Biochemist: What surface does this minibinder cover on its target, 2-amino-4-hydroxy-6-hydroxymethyldihydropteridine pyrophosphokinase from Rhodospirillaceae?

Target: MIFRTVHLGLGTNLGDRAANLSAALGALAGIVTLGDQSSVWETAPMHVLDQPAFLNMAVAATTDLEPLELLTRIKAIETRLGRVASVRFGPRLIDIDILALGEETIESEILTLPHPRLCERRFVLAPLAEIALGLVVSGRTVAALLTRLPAEGDTARCVGTLDSLAPNLADAL

Starting binder: SEELQRQLEREIEERRQKLIALFERVYPEEMDPNDPEEVKRLADVFEMIFEAQVQSLREKYARLQ

Structural biologist: The binder's two helices cover a patch of helices, strands and loops, with the target's Trp41, Leu133 and Leu146 offering hydrophobic surface and Arg140, Thr161 and Asp163 polar partners. The structures are models, and every effect on binding comes from computation rather than experiment.

Biochemist: What does the first step, M48F+I49M, do?

Structural biologist: Predicted affinity falls sharply. In the binder's second helix, Met48 lies against the target's Trp41, Ala126 and Leu146, and Ile49 against Ala129 and Glu130. The variant has no reliable placement, so shape may matter as well as hydrophobicity.

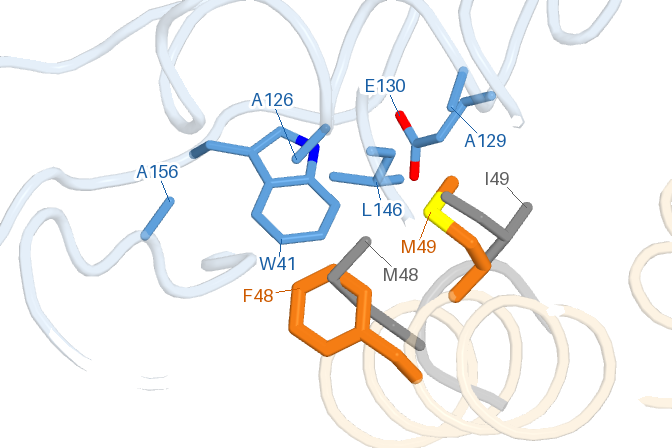
M48F+I49M near target Trp41, Ala126 and Ala129, with old side chains gray, new ones orange and target residues blue. The close-ups each come from a single predicted structure, whose polar contacts are dashed; the text counts only contacts that most of the models share.

Biochemist: And L19T+R41F?

Structural biologist: It ranks far lower. The binder's Leu19 and Arg41 only graze the target's Leu133 and Thr147. Such light contacts don't explain why the binding mode becomes uncertain.

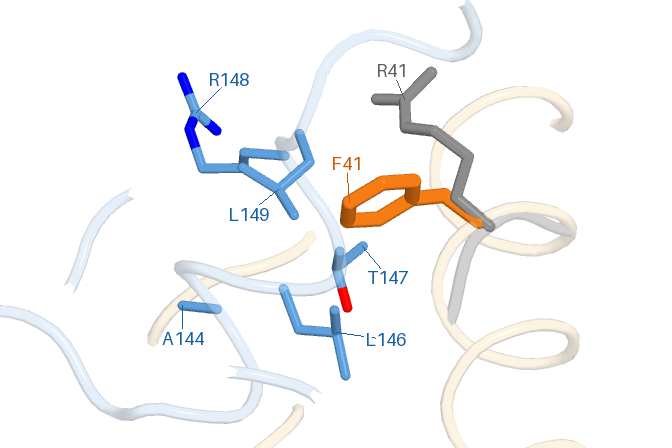
R41F, overlaid on the earlier pose, near target Thr147 and Arg148.

Biochemist: What about V45L+S56F?

Structural biologist: Predicted affinity drops steeply. The binder's Val45 nestles against the target's Leu146 and Thr147, while Ser56 skims Ser39 and Thr161. Both swaps add bulk, so crowding could explain the lack of a convincing complex.

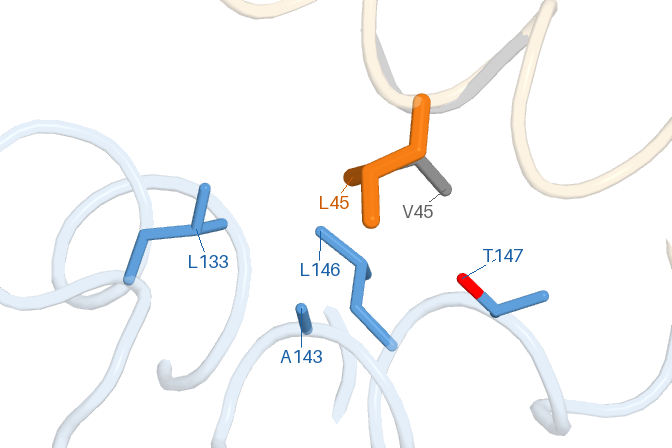
V45L, overlaid on the earlier pose, near target Leu146 and Thr147.

Biochemist: How does E30S+M31Q fare?

Structural biologist: It ranks lower. The binder's Glu30, on the first helix, forms a salt bridge with the target's Arg140, and Met31, in the loop, rests on Thr147. Serine lacks the charge and glutamine is more polar, but the new contacts are uncertain.

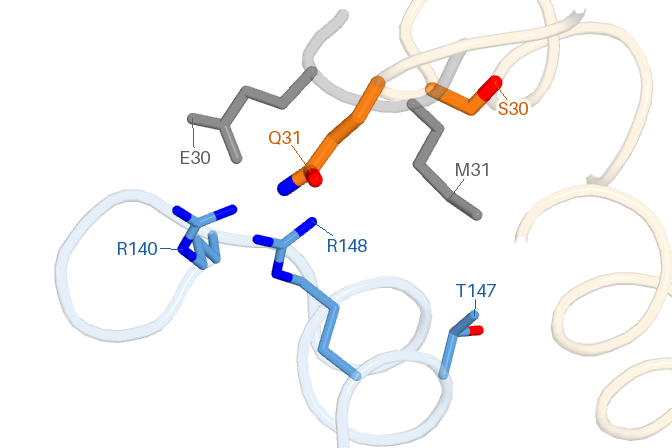
E30S+M31Q, overlaid on the earlier pose, near target Arg140 and Thr147.

Biochemist: And Y27L+M31I?

Structural biologist: Predicted affinity rises, making this the running best. Binder position 27 has no lasting target contact either way, and Ile31 touches the target's Thr147 more lightly than methionine does. The contacts don't account for the gain.

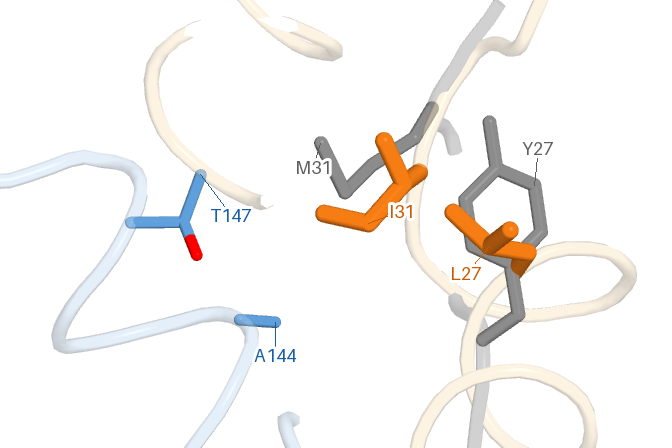
Y27L+M31I near target Ala144 and Thr147.

Biochemist: On that background, L19Q+E30Y?

Structural biologist: It ranks much lower, with no trustworthy pose. In the running best, Leu19 brushes the target's Leu133, and Glu30 has a backbone-mediated hydrogen bond with the target's Arg148. Losing an acid near target arginines may hurt, as may making position 19 polar.

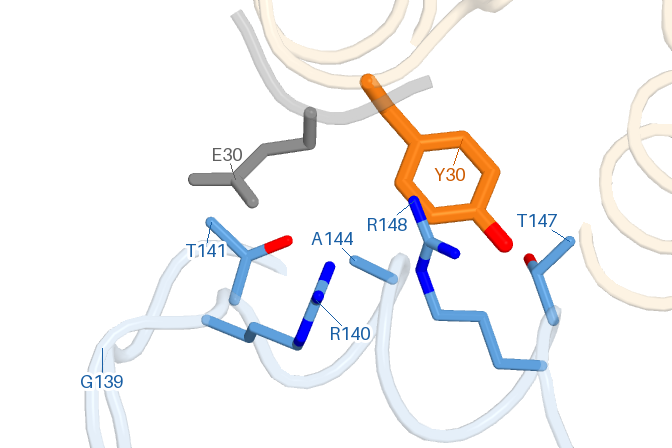
E30Y, overlaid on the earlier pose, near target Arg140 and Arg148.

Biochemist: What comes of Q55M+E59S?

Structural biologist: Predicted affinity is about unchanged, and the running best stays. On the second helix, Glu59 hydrogen-bonds to the target's Thr161 and Ser164, which serine hardly reaches. Met55, though, settles on the target's Cys158, Val159 and Gly160, which glutamine only skims. Added packing may offset the lost bonds.

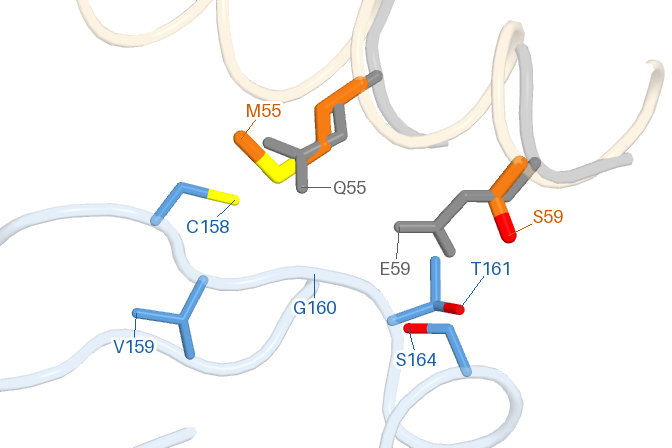
Q55M+E59S near target Val159, Gly160, Thr161 and Ser164.

Biochemist: And I49T+E59P?

Structural biologist: That ranks far lower, without a dependable pose. Threonine offers the target's Ala129 less hydrophobic surface than Ile49 does. Proline cannot make Glu59's side-chain hydrogen bonds and tends to disrupt helices.

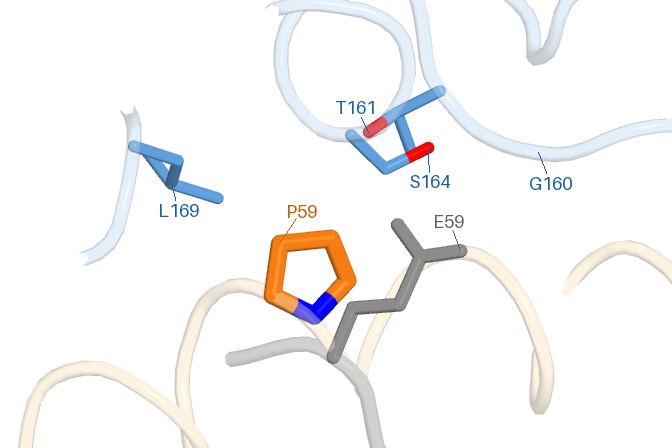
E59P near target Thr161 and Ser164.

Biochemist: How about R41T+V45M?

Structural biologist: Predicted affinity falls heavily. The binder's Arg41 now leans on the target's Thr147 and hydrogen-bonds to its backbone, with Val45 packed alongside. Threonine may be too short and methionine too long, though the variant's placement is unresolved.

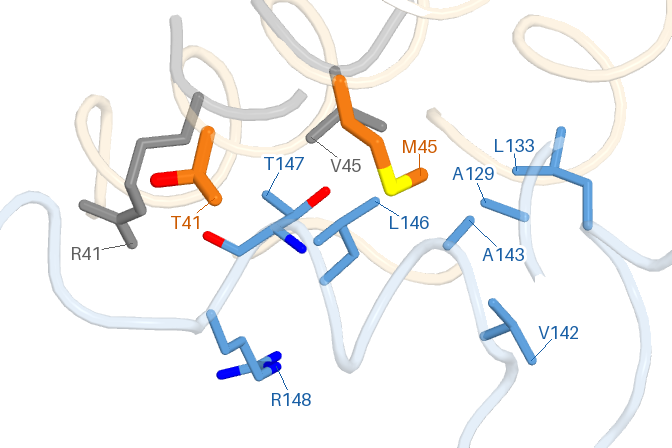
R41T+V45M, overlaid on the earlier pose, near target Leu146 and Thr147.

Biochemist: And L42T+E59K?

Structural biologist: This ranks much lower, and no clear pose emerges. The binder's Leu42 only grazes the target's Thr147. Lysine at 59 cannot accept a hydrogen bond from the target's Thr161 backbone as glutamate can, which may contribute.

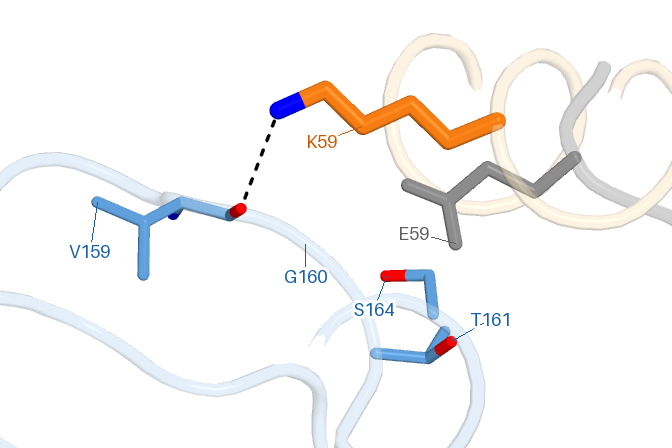
E59K near target Thr161 and Ser164.

Biochemist: What does L42V+S56A give?

Structural biologist: Predicted affinity rises, and both swaps enter the running best. Val42 still brushes the target's Thr147, Ala56 skims Ser39 as well as Thr161, and the binder's Arg41 stops packing against Thr147. That explains little, although alanine does favor a helix more than serine.

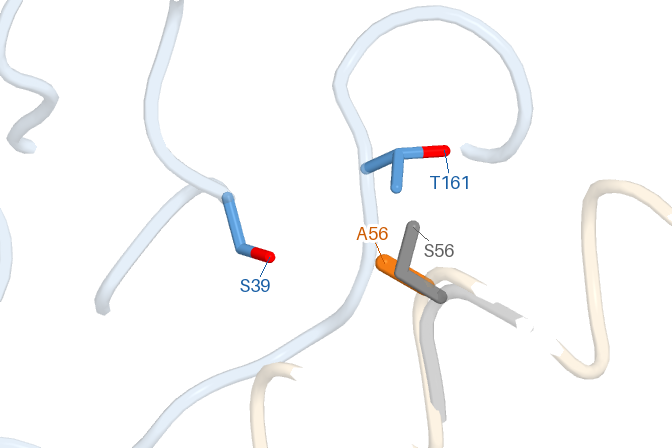
S56A near target Ser39 and Thr161.

Biochemist: From there, V45I+E59L?

Structural biologist: It ranks far lower, with an uncertain pose. Isoleucine adds a carbon where Val45 meets the target's Leu146 and Thr147, and leucine cannot replace Glu59's hydrogen bonds to Thr161 and Ser164. Either could be responsible.

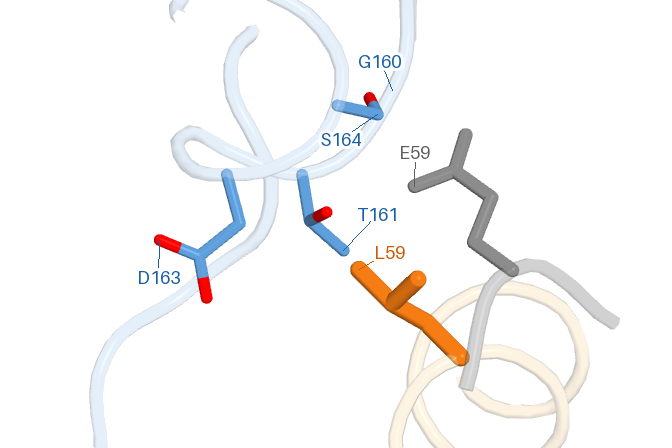
E59L near target Thr161 and Ser164.

Biochemist: And Q55Y+E59T?

Structural biologist: Predicted affinity falls a long way. Tyr55 lies more fully on the target's Val159 and Gly160 than glutamine does, but misses Cys158. Thr59 loses the hydrogen bonds and just reaches Ser164. Unlike Q55M+E59S, this pair apparently fails to make up the loss.

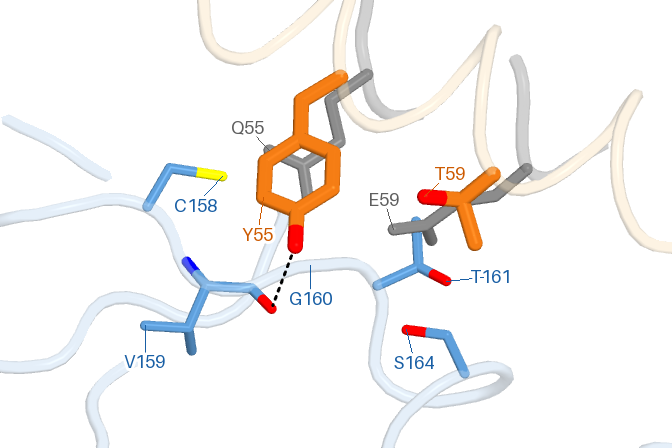
Q55Y+E59T near target Val159, Gly160 and Ser164.

Biochemist: What happens with L22Y+E30N?

Structural biologist: The design ranks lower. On the first helix, Tyr22 keeps leucine's contact with the target's Leu133, bonds to its backbone and reaches Gly134. But Asn30 gives up the Arg140 salt bridge and the packing on Ala144, and the binder's Val26 and Leu27 lose contacts. Those losses may outweigh the gains.

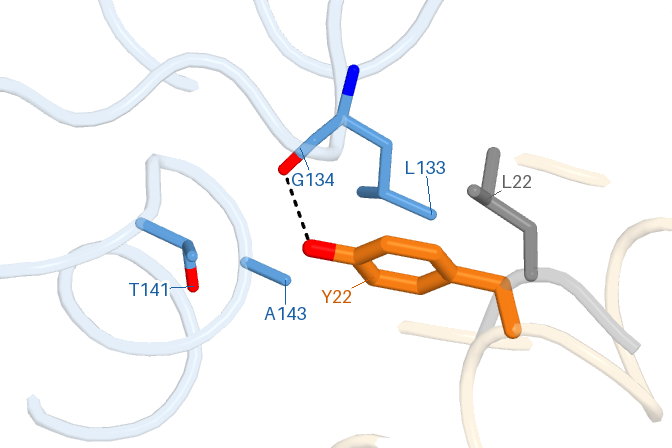
L22Y near target Leu133 and Gly134.

Biochemist: And V42L+A43R?

Structural biologist: Predicted affinity rises, so this becomes the running best. The restored Leu42 sits against the target's Thr147, which valine only brushes, while Arg43 makes no steady contact, like alanine before it. Elsewhere, the binder's Glu30 gains hydrogen bonds to Thr141 and Leu22 reaches Gly134, while Phe23 and Val26 leave Leu133. Neither swap can take sole credit.

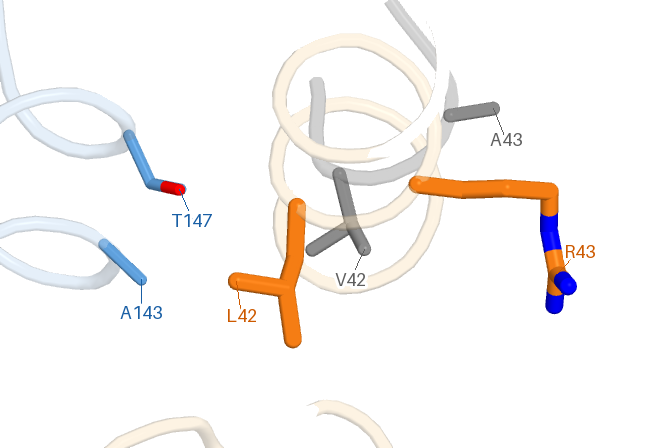
V42L+A43R near target Ala143 and Thr147.

Biochemist: How does E14Q+M48L compare?

Structural biologist: It ranks lower. Binder position 14 stays off the interface, Leu48 meets the target's Trp41 as methionine does, and Ile31 gains packing on Thr147. The contacts leave the decline unexplained.

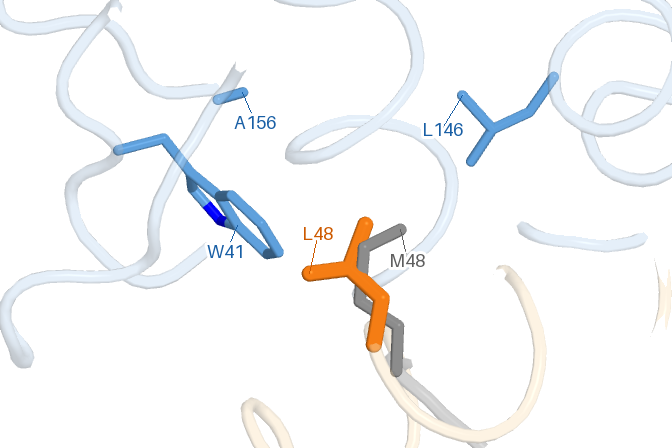
M48L near target Trp41 and Leu146.

Biochemist: And R41S+V45W?

Structural biologist: Predicted affinity plunges, and the pose is unreliable. The binder's Arg41 only grazes the target's Thr147 by now, so I suspect tryptophan overfills Val45's place against Leu146 and Thr147.

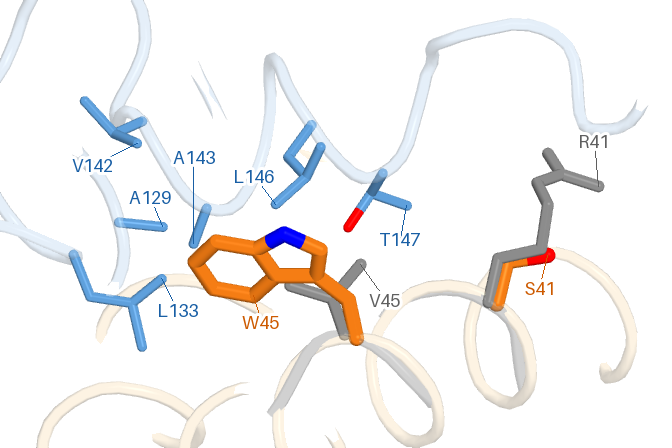
R41S+V45W, overlaid on the earlier pose, near target Leu146 and Thr147.

Biochemist: What about Q53K+R63M?

Structural biologist: It ranks lower. Lys53 keeps glutamine's hydrogen bond to the target's Glu130 backbone, but Met63, near the binder's end, abandons arginine's salt bridge with Asp163. That is a plausible cost, though first-helix contacts also shift, and Glu30 loses its bonds to the target's Thr141.

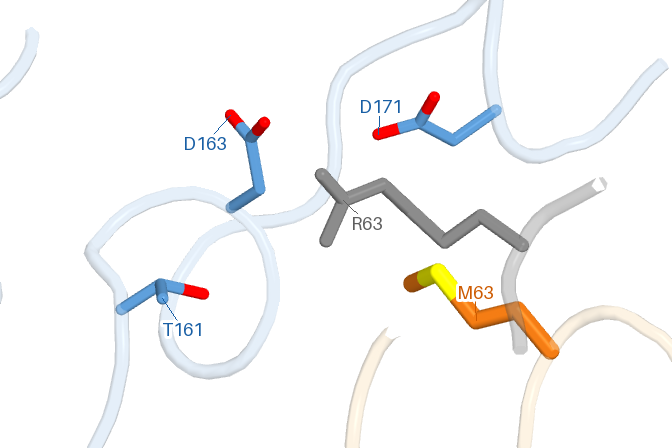
R63M near target Asp163.

Biochemist: And I31T+M48W?

Structural biologist: Predicted affinity falls. Thr31 loses isoleucine's light touch on the target's Thr147. Trp48 extends beyond the target's Trp41 to Arg122, Ala126 and Leu146, while the binder's Glu30 trades Thr141 for salt bridges with Arg140 and Arg148. A wider footprint doesn't guarantee a higher rank.

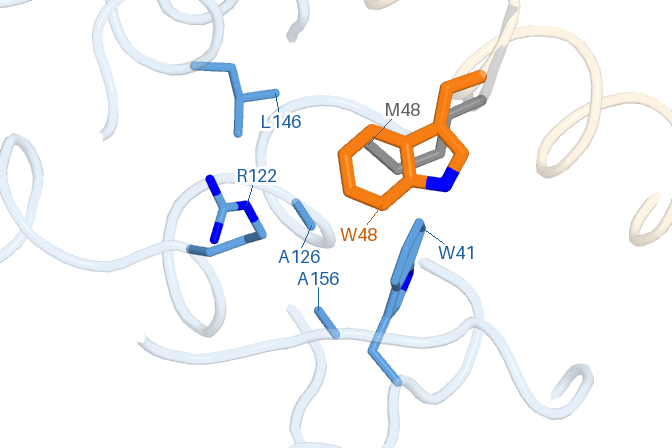
M48W near target Trp41, Arg122, Ala126 and Leu146.

Biochemist: Which design is best overall?

Structural biologist: The one from V42L+A43R. It ranks far higher than the start, has a confidently modelled interface, and carries Y27L+M31I+A43R+S56A, with position 42 back at leucine.

Final binder: SEELQRQLEREIEERRQKLIALFERVLPEEIDPNDPEEVKRLRDVFEMIFEAQVQALREKYARLQ

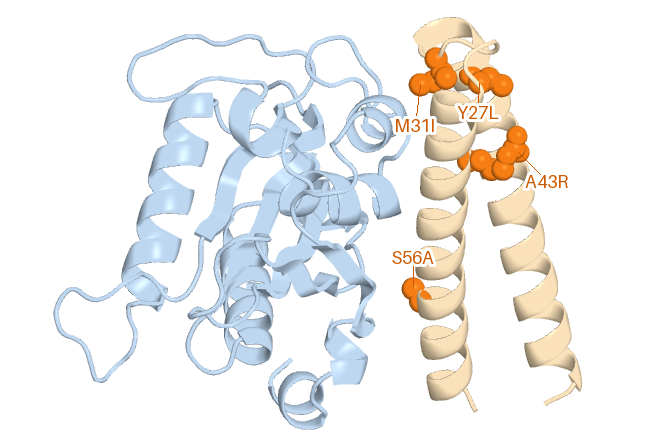
The final complex, with the target pale blue, the binder pale orange and side chains differing from the start as orange spheres.

Biochemist: So what does this target want from a binder?

Structural biologist: The predictions favor a hydrophobic center of modest-sized side chains. The binder's Val45 fits against the target's Leu146 and Thr147, with Leu42 beside it. Met48, Ile49 and Ala52 gather around the target's Trp41, and Leu22 and Phe46 cover Leu133.

Around that, they favor matched polar groups: the binder's Glu30 by the target's Arg140 and Thr141, Glu38 with Arg148, Gln53 at the Glu130 backbone, Glu59 with Thr161 and Ser164, and Arg63 with Asp163. The retained swaps contact the target lightly at most, so they may act through the binder's own shape.

The predictions argue against enlarging Val45 or replacing Met48, Glu30 or Arg63. Replacing Glu59 breaks even only as serine alongside Met55. Since every step pairs its swaps, these are trends, and no position's effect is isolated.